The starting design is a 93-residue minibinder aimed at an HU family DNA-binding protein from an unclassified Synechococcus.

Target sequence: MNFKELVDVVAAETELPAGQVRKVSLAMLEKFAGLIDSHTNFVSPVITLTAVTTPAKPAAEGKPAVPERKFARMAIRPKKPAAPAAG

Starting binder: GKKRRLLMVQALNSKGEVLGEKVVEHSDSAEGKKSFPEVLFEQILKGLELVEKSGDPNAVVFIQILPADEDEPFTEADYEQFRELAAAAAASQ

Predicted starting complex, target first:
Amino acid sequence: MNFKELVDVVAAETELPAGQVRKVSLAMLEKFAGLIDSHTNFVSPVITLTAVTTPAKPAAEGKPAVPERKFARMAIRPKKPAAPAAG
Amino acid sequence: GKKRRLLMVQALNSKGEVLGEKVVEHSDSAEGKKSFPEVLFEQILKGLELVEKSGDPNAVVFIQILPADEDEPFTEADYEQFRELAAAAAASQ
Repeated sequence: MNFKELVDVVAAETELPAGQVRKVSLAMLEKFAGLIDSHTNFVSPVITLTAVTTPAKPAAEGKPAVPERKFARMAIRPKKPAAPAAG
Repeated sequence: GKKRRLLMVQALNSKGEVLGEKVVEHSDSAEGKKSFPEVLFEQILKGLELVEKSGDPNAVVFIQILPADEDEPFTEADYEQFRELAAAAAASQ
């Protein structure tokens, strides 16, 4: 399944014009991309974005030094959990 | 400025076993056909396909993204740490 196919399915299920669904869907993806790049959290029942910063670690026996890292973790749970995950 | 991103997609079953994983690079400056939102969407879909094929209703998709400035290339150490962080995240739920 590709983006267009998904948009067409969602438009049919919601009884909305496919052009409107495509525009909203692209805008949402662009917002998620922006949140990732800006190191920003997002919380919902299905999708979470967690801004994670791992500390720098000095070189140790047999292990190279590791710099501080700022990454995003997206978690997608297609089935809603019985209890919501706390952030 | 322009950015690069390293993405790692994992699909995990409810036991925390890896159903599949993939690492992808993206760069804003690449003569590419795909923007970062498009690449992100493709990784989401790949993860969801693996979860669906598993038949496990409690399976999950993790996508780890490391953004960096365009002029800072990713190293082998970055890839290794990225895999370690993904494994630690899977172990923690």

The binder's third strand pairs with a target strand through backbone hydrogen bonds. Its first helix lies against a largely hydrophobic patch that includes target Phe3, Leu29 and Ile36, while its second reaches target Thr54, Arg69 and Phe71. All structures and outcomes here come from computer prediction, not laboratory measurement.

Each round mutates the incumbent, the best binder so far, and is judged against it.

## Round 1

Is predicted binding stronger or weaker with p.Glu38Ile/p.Phe62Met?

Result: Stronger, and this becomes the incumbent. In the first helix, Ile38 reaches target Phe3, whereas glutamate had no lasting contact. On the third strand, Met62 keeps phenylalanine's contacts with target Arg73 and Ala75. The added hydrophobic contact may help, but neither mutation is tested alone.

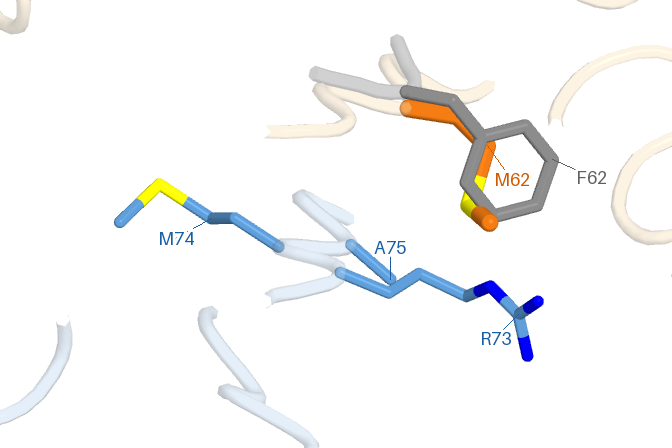
The p.Phe62Met site beside target Arg73, Met74 and Ala75, with the old side chain gray, the new one orange and target residues blue. The close-ups each come from a single predicted structure, whose polar contacts are dashed; the text follows the consensus of the predictions, so the two can differ.

## Round 2

Does p.Leu66Asp gain or lose predicted affinity?

Result: It loses affinity. Like leucine, this third-strand aspartate touches target Phe71, and it adds a salt bridge to target Arg69. That apparently fails to repay the cost of putting a charge against an aromatic ring.

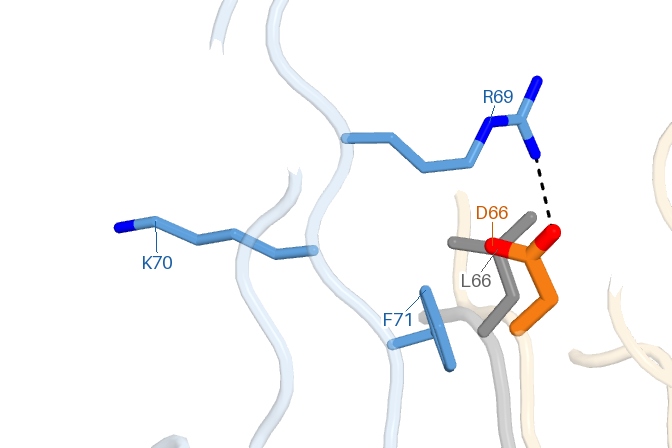
The p.Leu66Asp site with target Arg69, Lys70 and Phe71.

## Round 3

Is it true that p.Val60Ile/p.Gln64Leu is predicted to bind more poorly than the incumbent?

Result: No, binding is comparable, and the incumbent stays. On the third strand, Ile60 meets target Arg77 as valine did, while position 64 trades target Arg73 for Phe71. Contacts mostly shift rather than grow.

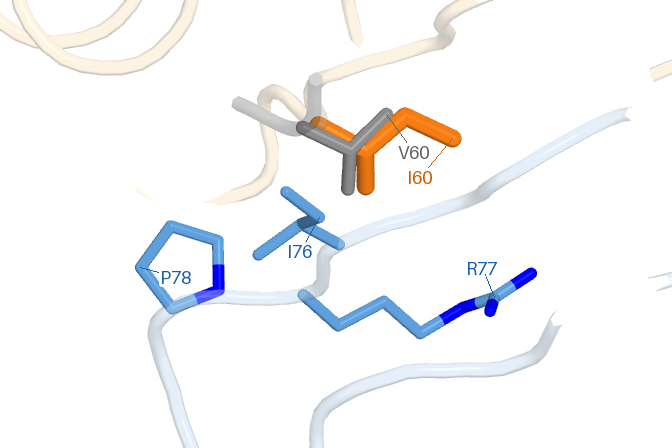
The p.Val60Ile site with target Ile76, Arg77 and Pro78.

## Round 4

Which word fits the modelled binding of p.Phe41Tyr/p.Pro57Ala/p.Ala59Lys/p.Ile65Thr, stronger or weaker?

Result: Weaker. Tyr41 keeps the first helix's contacts with target Phe3, Leu6 and Leu29 and adds a hydrogen bond to the backbone of target Asn2. Loop positions 57 and 59 make little or no contact either way. Thr65 retains its strand pairing but loses side-chain contact with target Ala72, so a smaller, polar residue there is one possible cause.

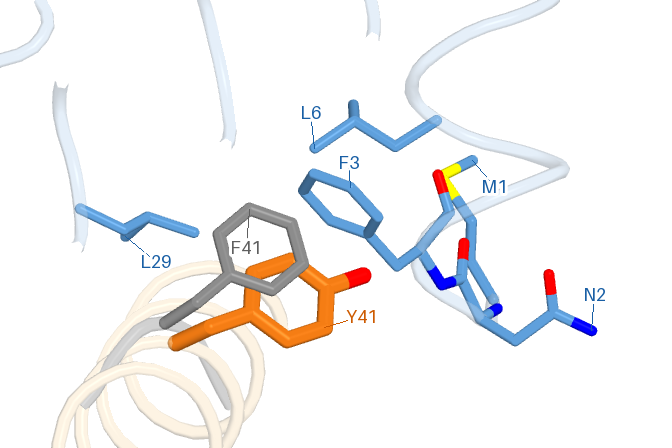
The p.Phe41Tyr site with target Met1, Asn2, Phe3, Leu6 and Leu29.

## Round 5

Would you expect p.Leu45Met/p.Val60Ile/p.Phe82Pro/p.Ala89Tyr to lose or gain affinity?

Result: It gains predicted affinity and takes over as incumbent. Met45 and Ile60 keep their predecessors' partners, target Met1 and Arg77. In the second helix, position 82 makes no lasting contact before or after, while Tyr89 reaches target Arg77 where alanine touched Arg73. Aromatic rings can lie favorably against arginine, though the gain belongs to the whole set.

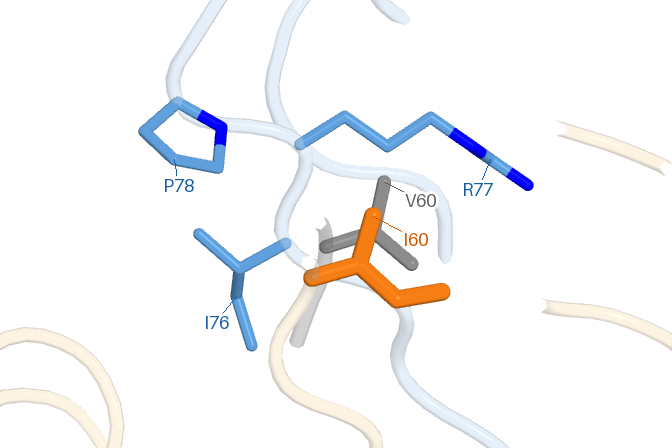
The p.Val60Ile site beside target Ile76, Arg77 and Pro78.

## Round 6

A colleague thinks p.Ile44Phe binds more poorly. Does the prediction agree?

Result: Yes, it does. From the first helix, isoleucine touches both target Met74 and Ile76, but phenylalanine keeps only Ile76. Being hydrophobic seems insufficient here without the shape to meet both.

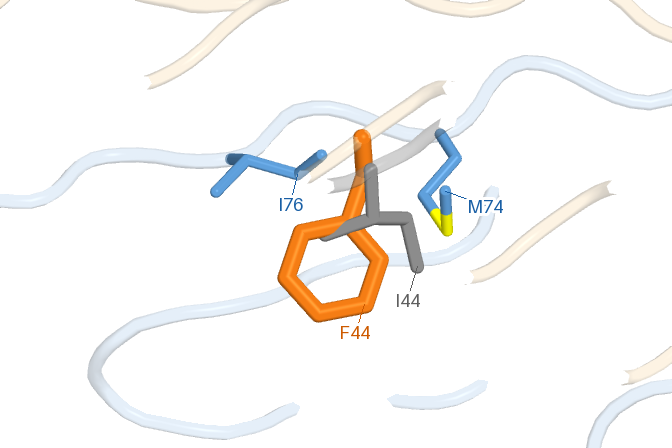
The p.Ile44Phe site with target Met74 and Ile76.

## Round 7

Stronger or weaker: how is p.Gln64Leu predicted to bind?

Result: Stronger, making it the new incumbent. Glutamine touched target Phe71 and hydrogen-bonded to target Arg73, whereas leucine simply rests against Arg73. Binder Leu40 also gains contact with target Phe32 and Ile36. Leucine may suit the hydrocarbon stem of arginine, but it brought no net gain alongside p.Val60Ile in round 3, so its value seems to depend on its surroundings.

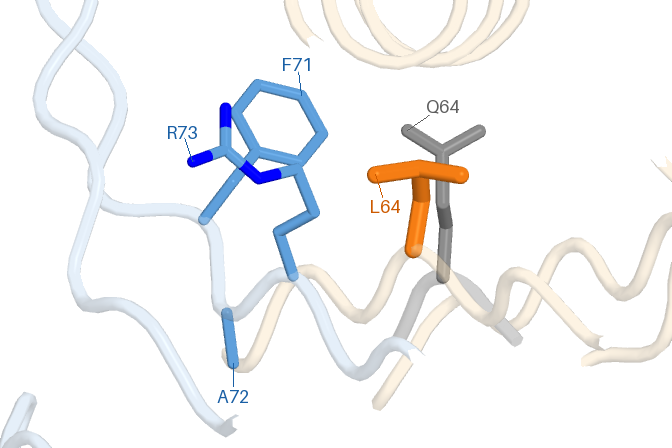
The p.Gln64Leu site with target Phe71, Ala72 and Arg73.

## Round 8

Could you tell me whether p.Pro37Asp/p.Met45Leu/p.Val61Ala/p.Gln81Lys gains or loses computed affinity?

Result: It loses a great deal. In the first helix, Asp37 gives up proline's contact with target Ala33 and brings a like charge near target Glu30, while Leu45 still meets target Met1. Ala61 keeps its backbone bond to target Ile76 but loses the side-chain contact. Lys81 loses target Phe71 and the hydrogen bond to target Thr54. Repulsion and poorer packing may both contribute.

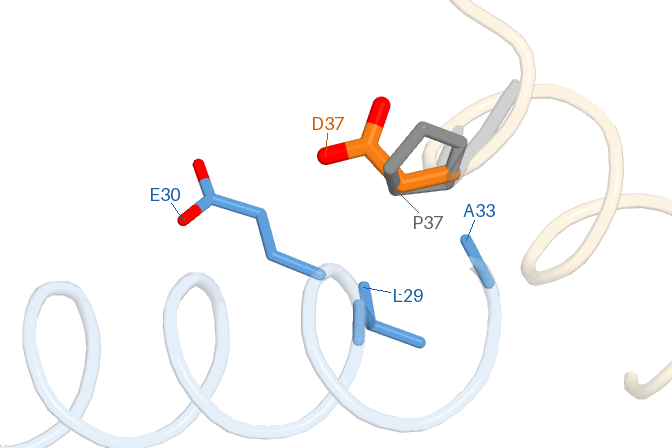
The p.Pro37Asp site with target Leu29, Glu30 and Ala33.

## Round 9

Is p.Ile38Val/p.Leu85Gln expected to bind more poorly than the incumbent?

Result: Yes, and it is set aside. Ile38 by now only grazes target Leu26, and valine makes no lasting contact. In the second helix, Leu85 covers target Val52, Thr54 and Phe71, but glutamine keeps only Phe71. Losing that hydrophobic cover is the likelier cause.

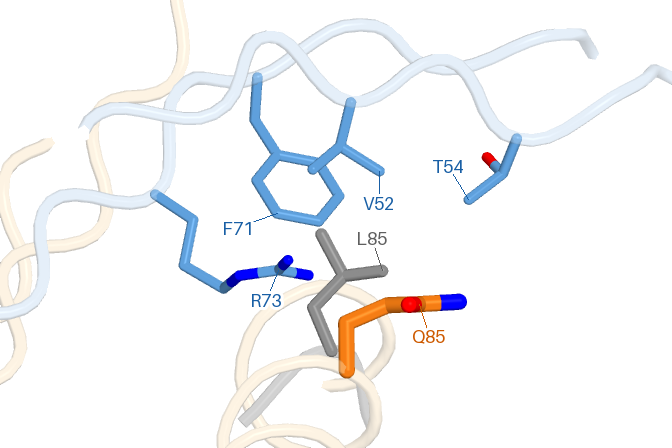
The p.Leu85Gln site with target Val52, Thr54, Phe71 and Arg73.

## Round 10

Does p.Val61Pro/p.Gln81Met make modelled binding stronger or weaker?

Result: Weaker. Proline still touches target Ile76 but, lacking an amide hydrogen, loses valine's backbone bond to it. Met81 keeps contact with target Thr54 and Phe71 without glutamine's hydrogen bond to Thr54. Either loss could matter.

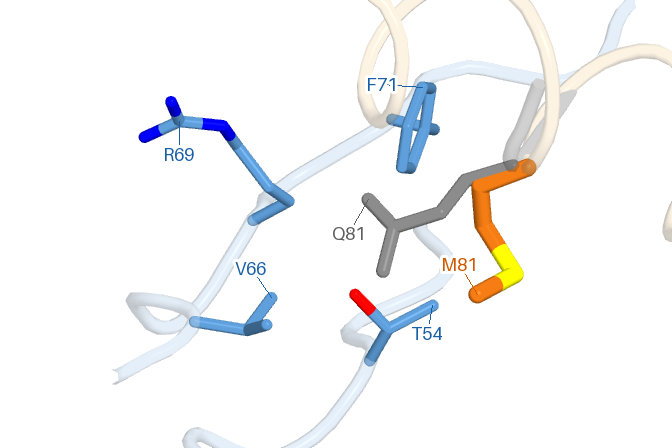
The p.Gln81Met site with target Thr54, Val66, Arg69 and Phe71.

## Round 11

Is affinity predicted to rise or fall with p.Ile65Leu?

Result: It falls. Leucine keeps isoleucine's contacts with target Ile36 and Ala72, including the backbone bond, so these do not explain the drop. Elsewhere, binder Lys3 and Phe36 lose target Asp37, perhaps reflecting a subtle change in fit.

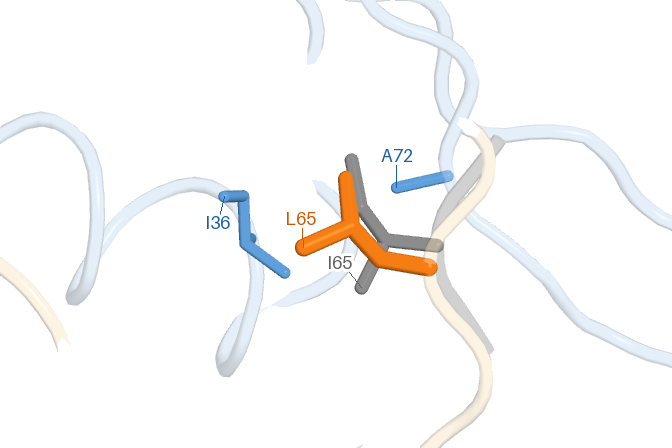
The p.Ile65Leu site with target Ile36 and Ala72.

## Round 12

Would a colleague be right to expect poorer binding from p.Pro37Tyr/p.Asn58Tyr?

Result: Yes, predicted binding is far poorer. Tyr37 touches target Leu29 and Glu30 but loses Ala33, as aspartate did. Loop position 58 has no lasting target contact with either residue. Compact proline may fit best against this helix, although neither replacement is tested alone.

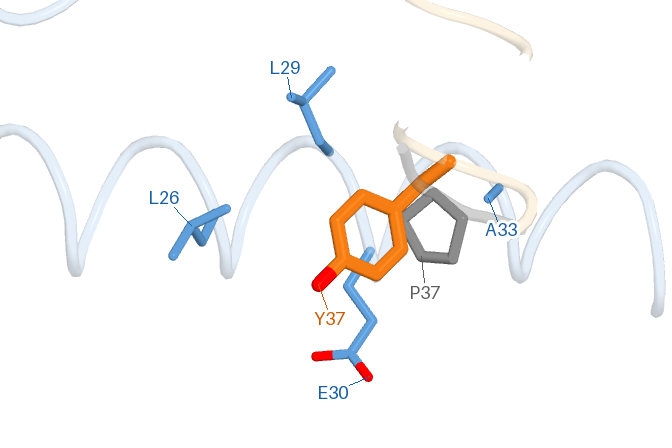
The p.Pro37Tyr site with target Leu26, Leu29, Glu30 and Ala33.

## Round 13

Which describes the computed binding of p.Lys3Arg/p.Leu40Phe/p.Ile65Val/p.Leu66Ile, stronger or weaker?

Result: Weaker. On the first strand, Arg3 turns lysine's contact with target Asp37 into a salt bridge. Phe40 trades target Phe32 for Met74, Val65 loses side-chain contact with target Ala72, and Ile66 loses target Arg69. The altered packing seems to outweigh the new charge pair.

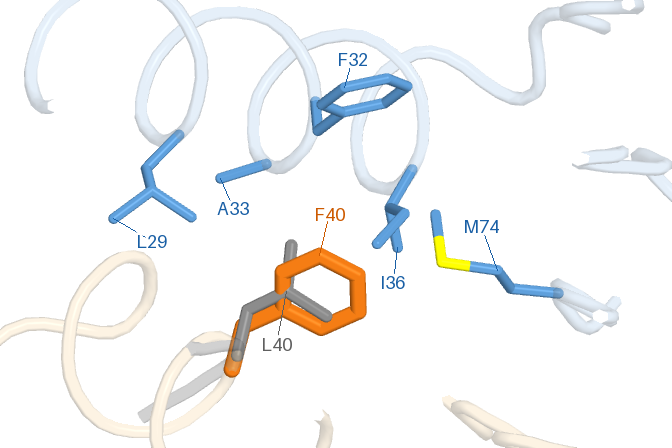
The p.Leu40Phe site with target Leu29, Phe32, Ala33, Ile36 and Met74.

## Round 14

Does p.Met45Tyr lose or gain predicted affinity against the incumbent?

Result: It loses affinity. Tyrosine touches target Met1 just as methionine does, but nearby binder Leu40 loses target Phe32 and Ile36. The bulky ring may shift how the first helix sits.

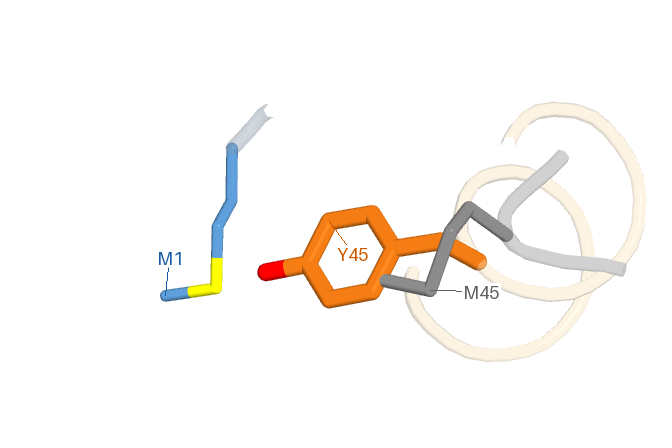
The p.Met45Tyr site with target Met1.

## Round 15

Is it true that p.Leu40Tyr/p.Phe41Tyr/p.Ile44Val/p.Ala77Arg binds more poorly in the prediction?

Result: Yes, much more poorly. Tyr40 and Tyr41 keep the existing contacts, and Tyr41 adds a hydrogen bond to the backbone of target Met1. Val44 holds target Met74 but loses Ile76, while Arg77 in the second helix only brushes target Val66, which alanine rested against. Polar hydroxyls in a hydrophobic patch and looser packing could share the blame.

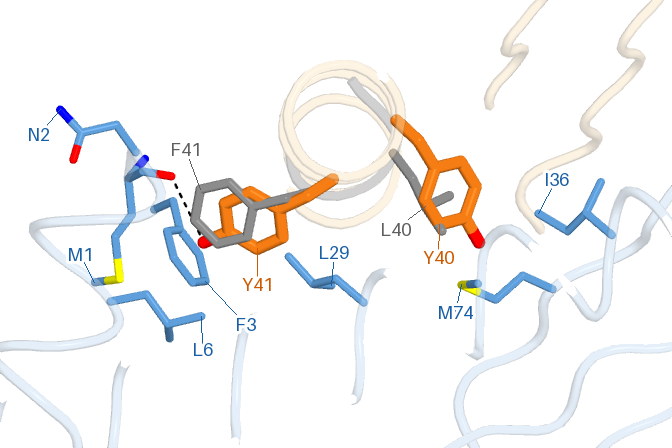
The p.Phe41Tyr and p.Leu40Tyr sites with target Met1, Asn2, Phe3, Leu6, Leu29, Ile36 and Met74.

## Round 16

Should p.Arg5Leu give stronger or weaker binding?

Result: Weaker, by prediction. Arginine on the first strand forms a salt bridge with target Asp37, whereas leucine makes no lasting contact. Binder Lys3 and Phe36 also lose Asp37, suggesting that the bridge secures this edge of the interface.

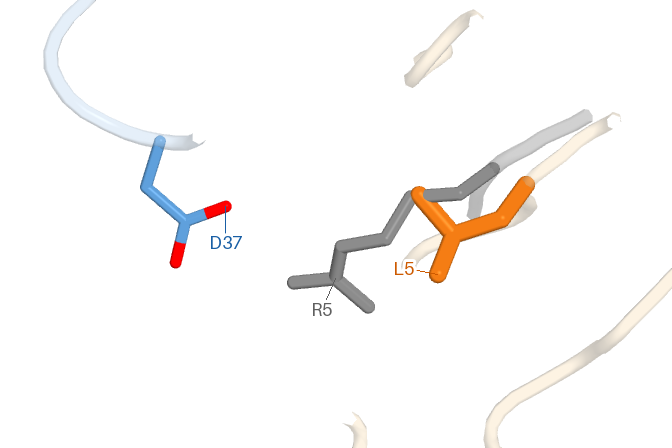
The p.Arg5Leu site with target Asp37.

## Round 17

Is p.Val61Phe/p.Leu64Asp modelled to gain affinity or lose it?

Result: It loses heavily. Phe61 keeps valine's interactions with target Ile76 and also reaches target Pro78. Asp64 replaces leucine's contact with target Arg73 by a salt bridge. These additions do not explain the drop, though aspartate is costly to strip of water and generally suits strands poorly.

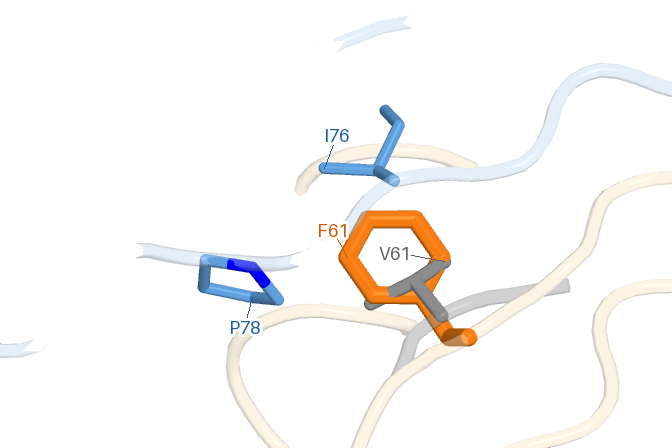
The p.Val61Phe site with target Ile76 and Pro78.

## Round 18

My colleague expects p.Met62Leu/p.Asp78Trp to bind more poorly. Is that so?

Result: Yes, the prediction sides with your colleague. Leu62 keeps target Arg73 and adds Ala75. In the second helix, Trp78 still touches target Arg69 but cannot form aspartate's salt bridge, a plausible source of the loss.

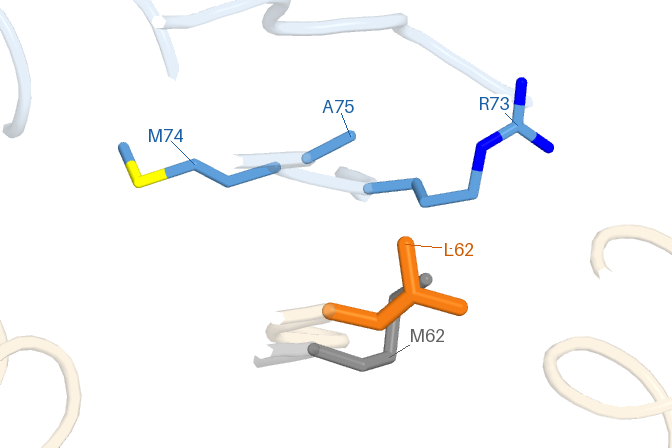
The p.Met62Leu site with target Arg73, Met74 and Ala75.

## Round 19

Is the predicted binding of p.Ile44Arg stronger or weaker?

Result: Weaker. Arginine keeps target Ile76 and reaches target Ile47, but loses Met74 and brings a charge into hydrophobic surroundings. Like phenylalanine and valine, it fails to span Met74 and Ile76, which may be isoleucine's advantage.

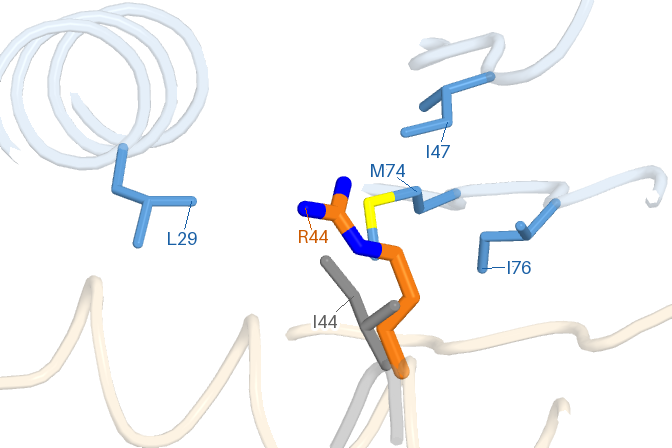
The p.Ile44Arg site with target Leu29, Ile47, Met74 and Ile76.

## What the predictions favor

The best design is the incumbent from round 7, carrying p.Glu38Ile/p.Leu45Met/p.Val60Ile/p.Phe62Met/p.Gln64Leu/p.Phe82Pro/p.Ala89Tyr. It is predicted to bind far better than the starting design, with a confidently modelled interface.

Final binder: GKKRRLLMVQALNSKGEVLGEKVVEHSDSAEGKKSFPIVLFEQIMKGLELVEKSGDPNAIVMILILPADEDEPFTEADYEQPRELAAAYAASQ

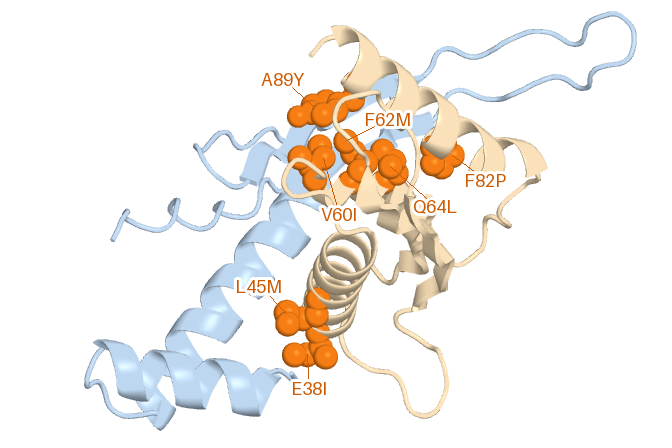
The final complex, with the target pale blue, the binder pale orange and side chains that differ from the start as orange spheres.

The predictions favor a third strand whose Val61, Ile63 and Ile65 pair with the backbone of target Ile76, Met74 and Ala72, with Leu64 and Leu66 against target Arg73 and Phe71. The first helix does best with closely fitted hydrophobic residues: Pro37 at target Ala33, Leu40 at target Phe32 and Ile36, Phe41 at target Phe3, Leu6 and Leu29, and Ile44 across target Met74 and Ile76.

The favored second helix covers target Val52, Thr54 and Phe71 with Leu85 and meets target Arg77 with Tyr89. Useful polar links appear to be binder Arg5 to target Asp37, binder Asp78 to target Arg69 and binder Gln81 to target Thr54.

Single mutations argue against losing binder Arg5, placing charge at 44 or 66, putting rings at 44 or 45, and even swapping Ile65 for leucine. Combined mutations suggest, less firmly, avoiding replacements for Pro37, proline at 61, aspartate at 64 and polar residues at 85. On this target, a new salt bridge or hydrogen bond is not predicted to make up for disturbed hydrophobic fit.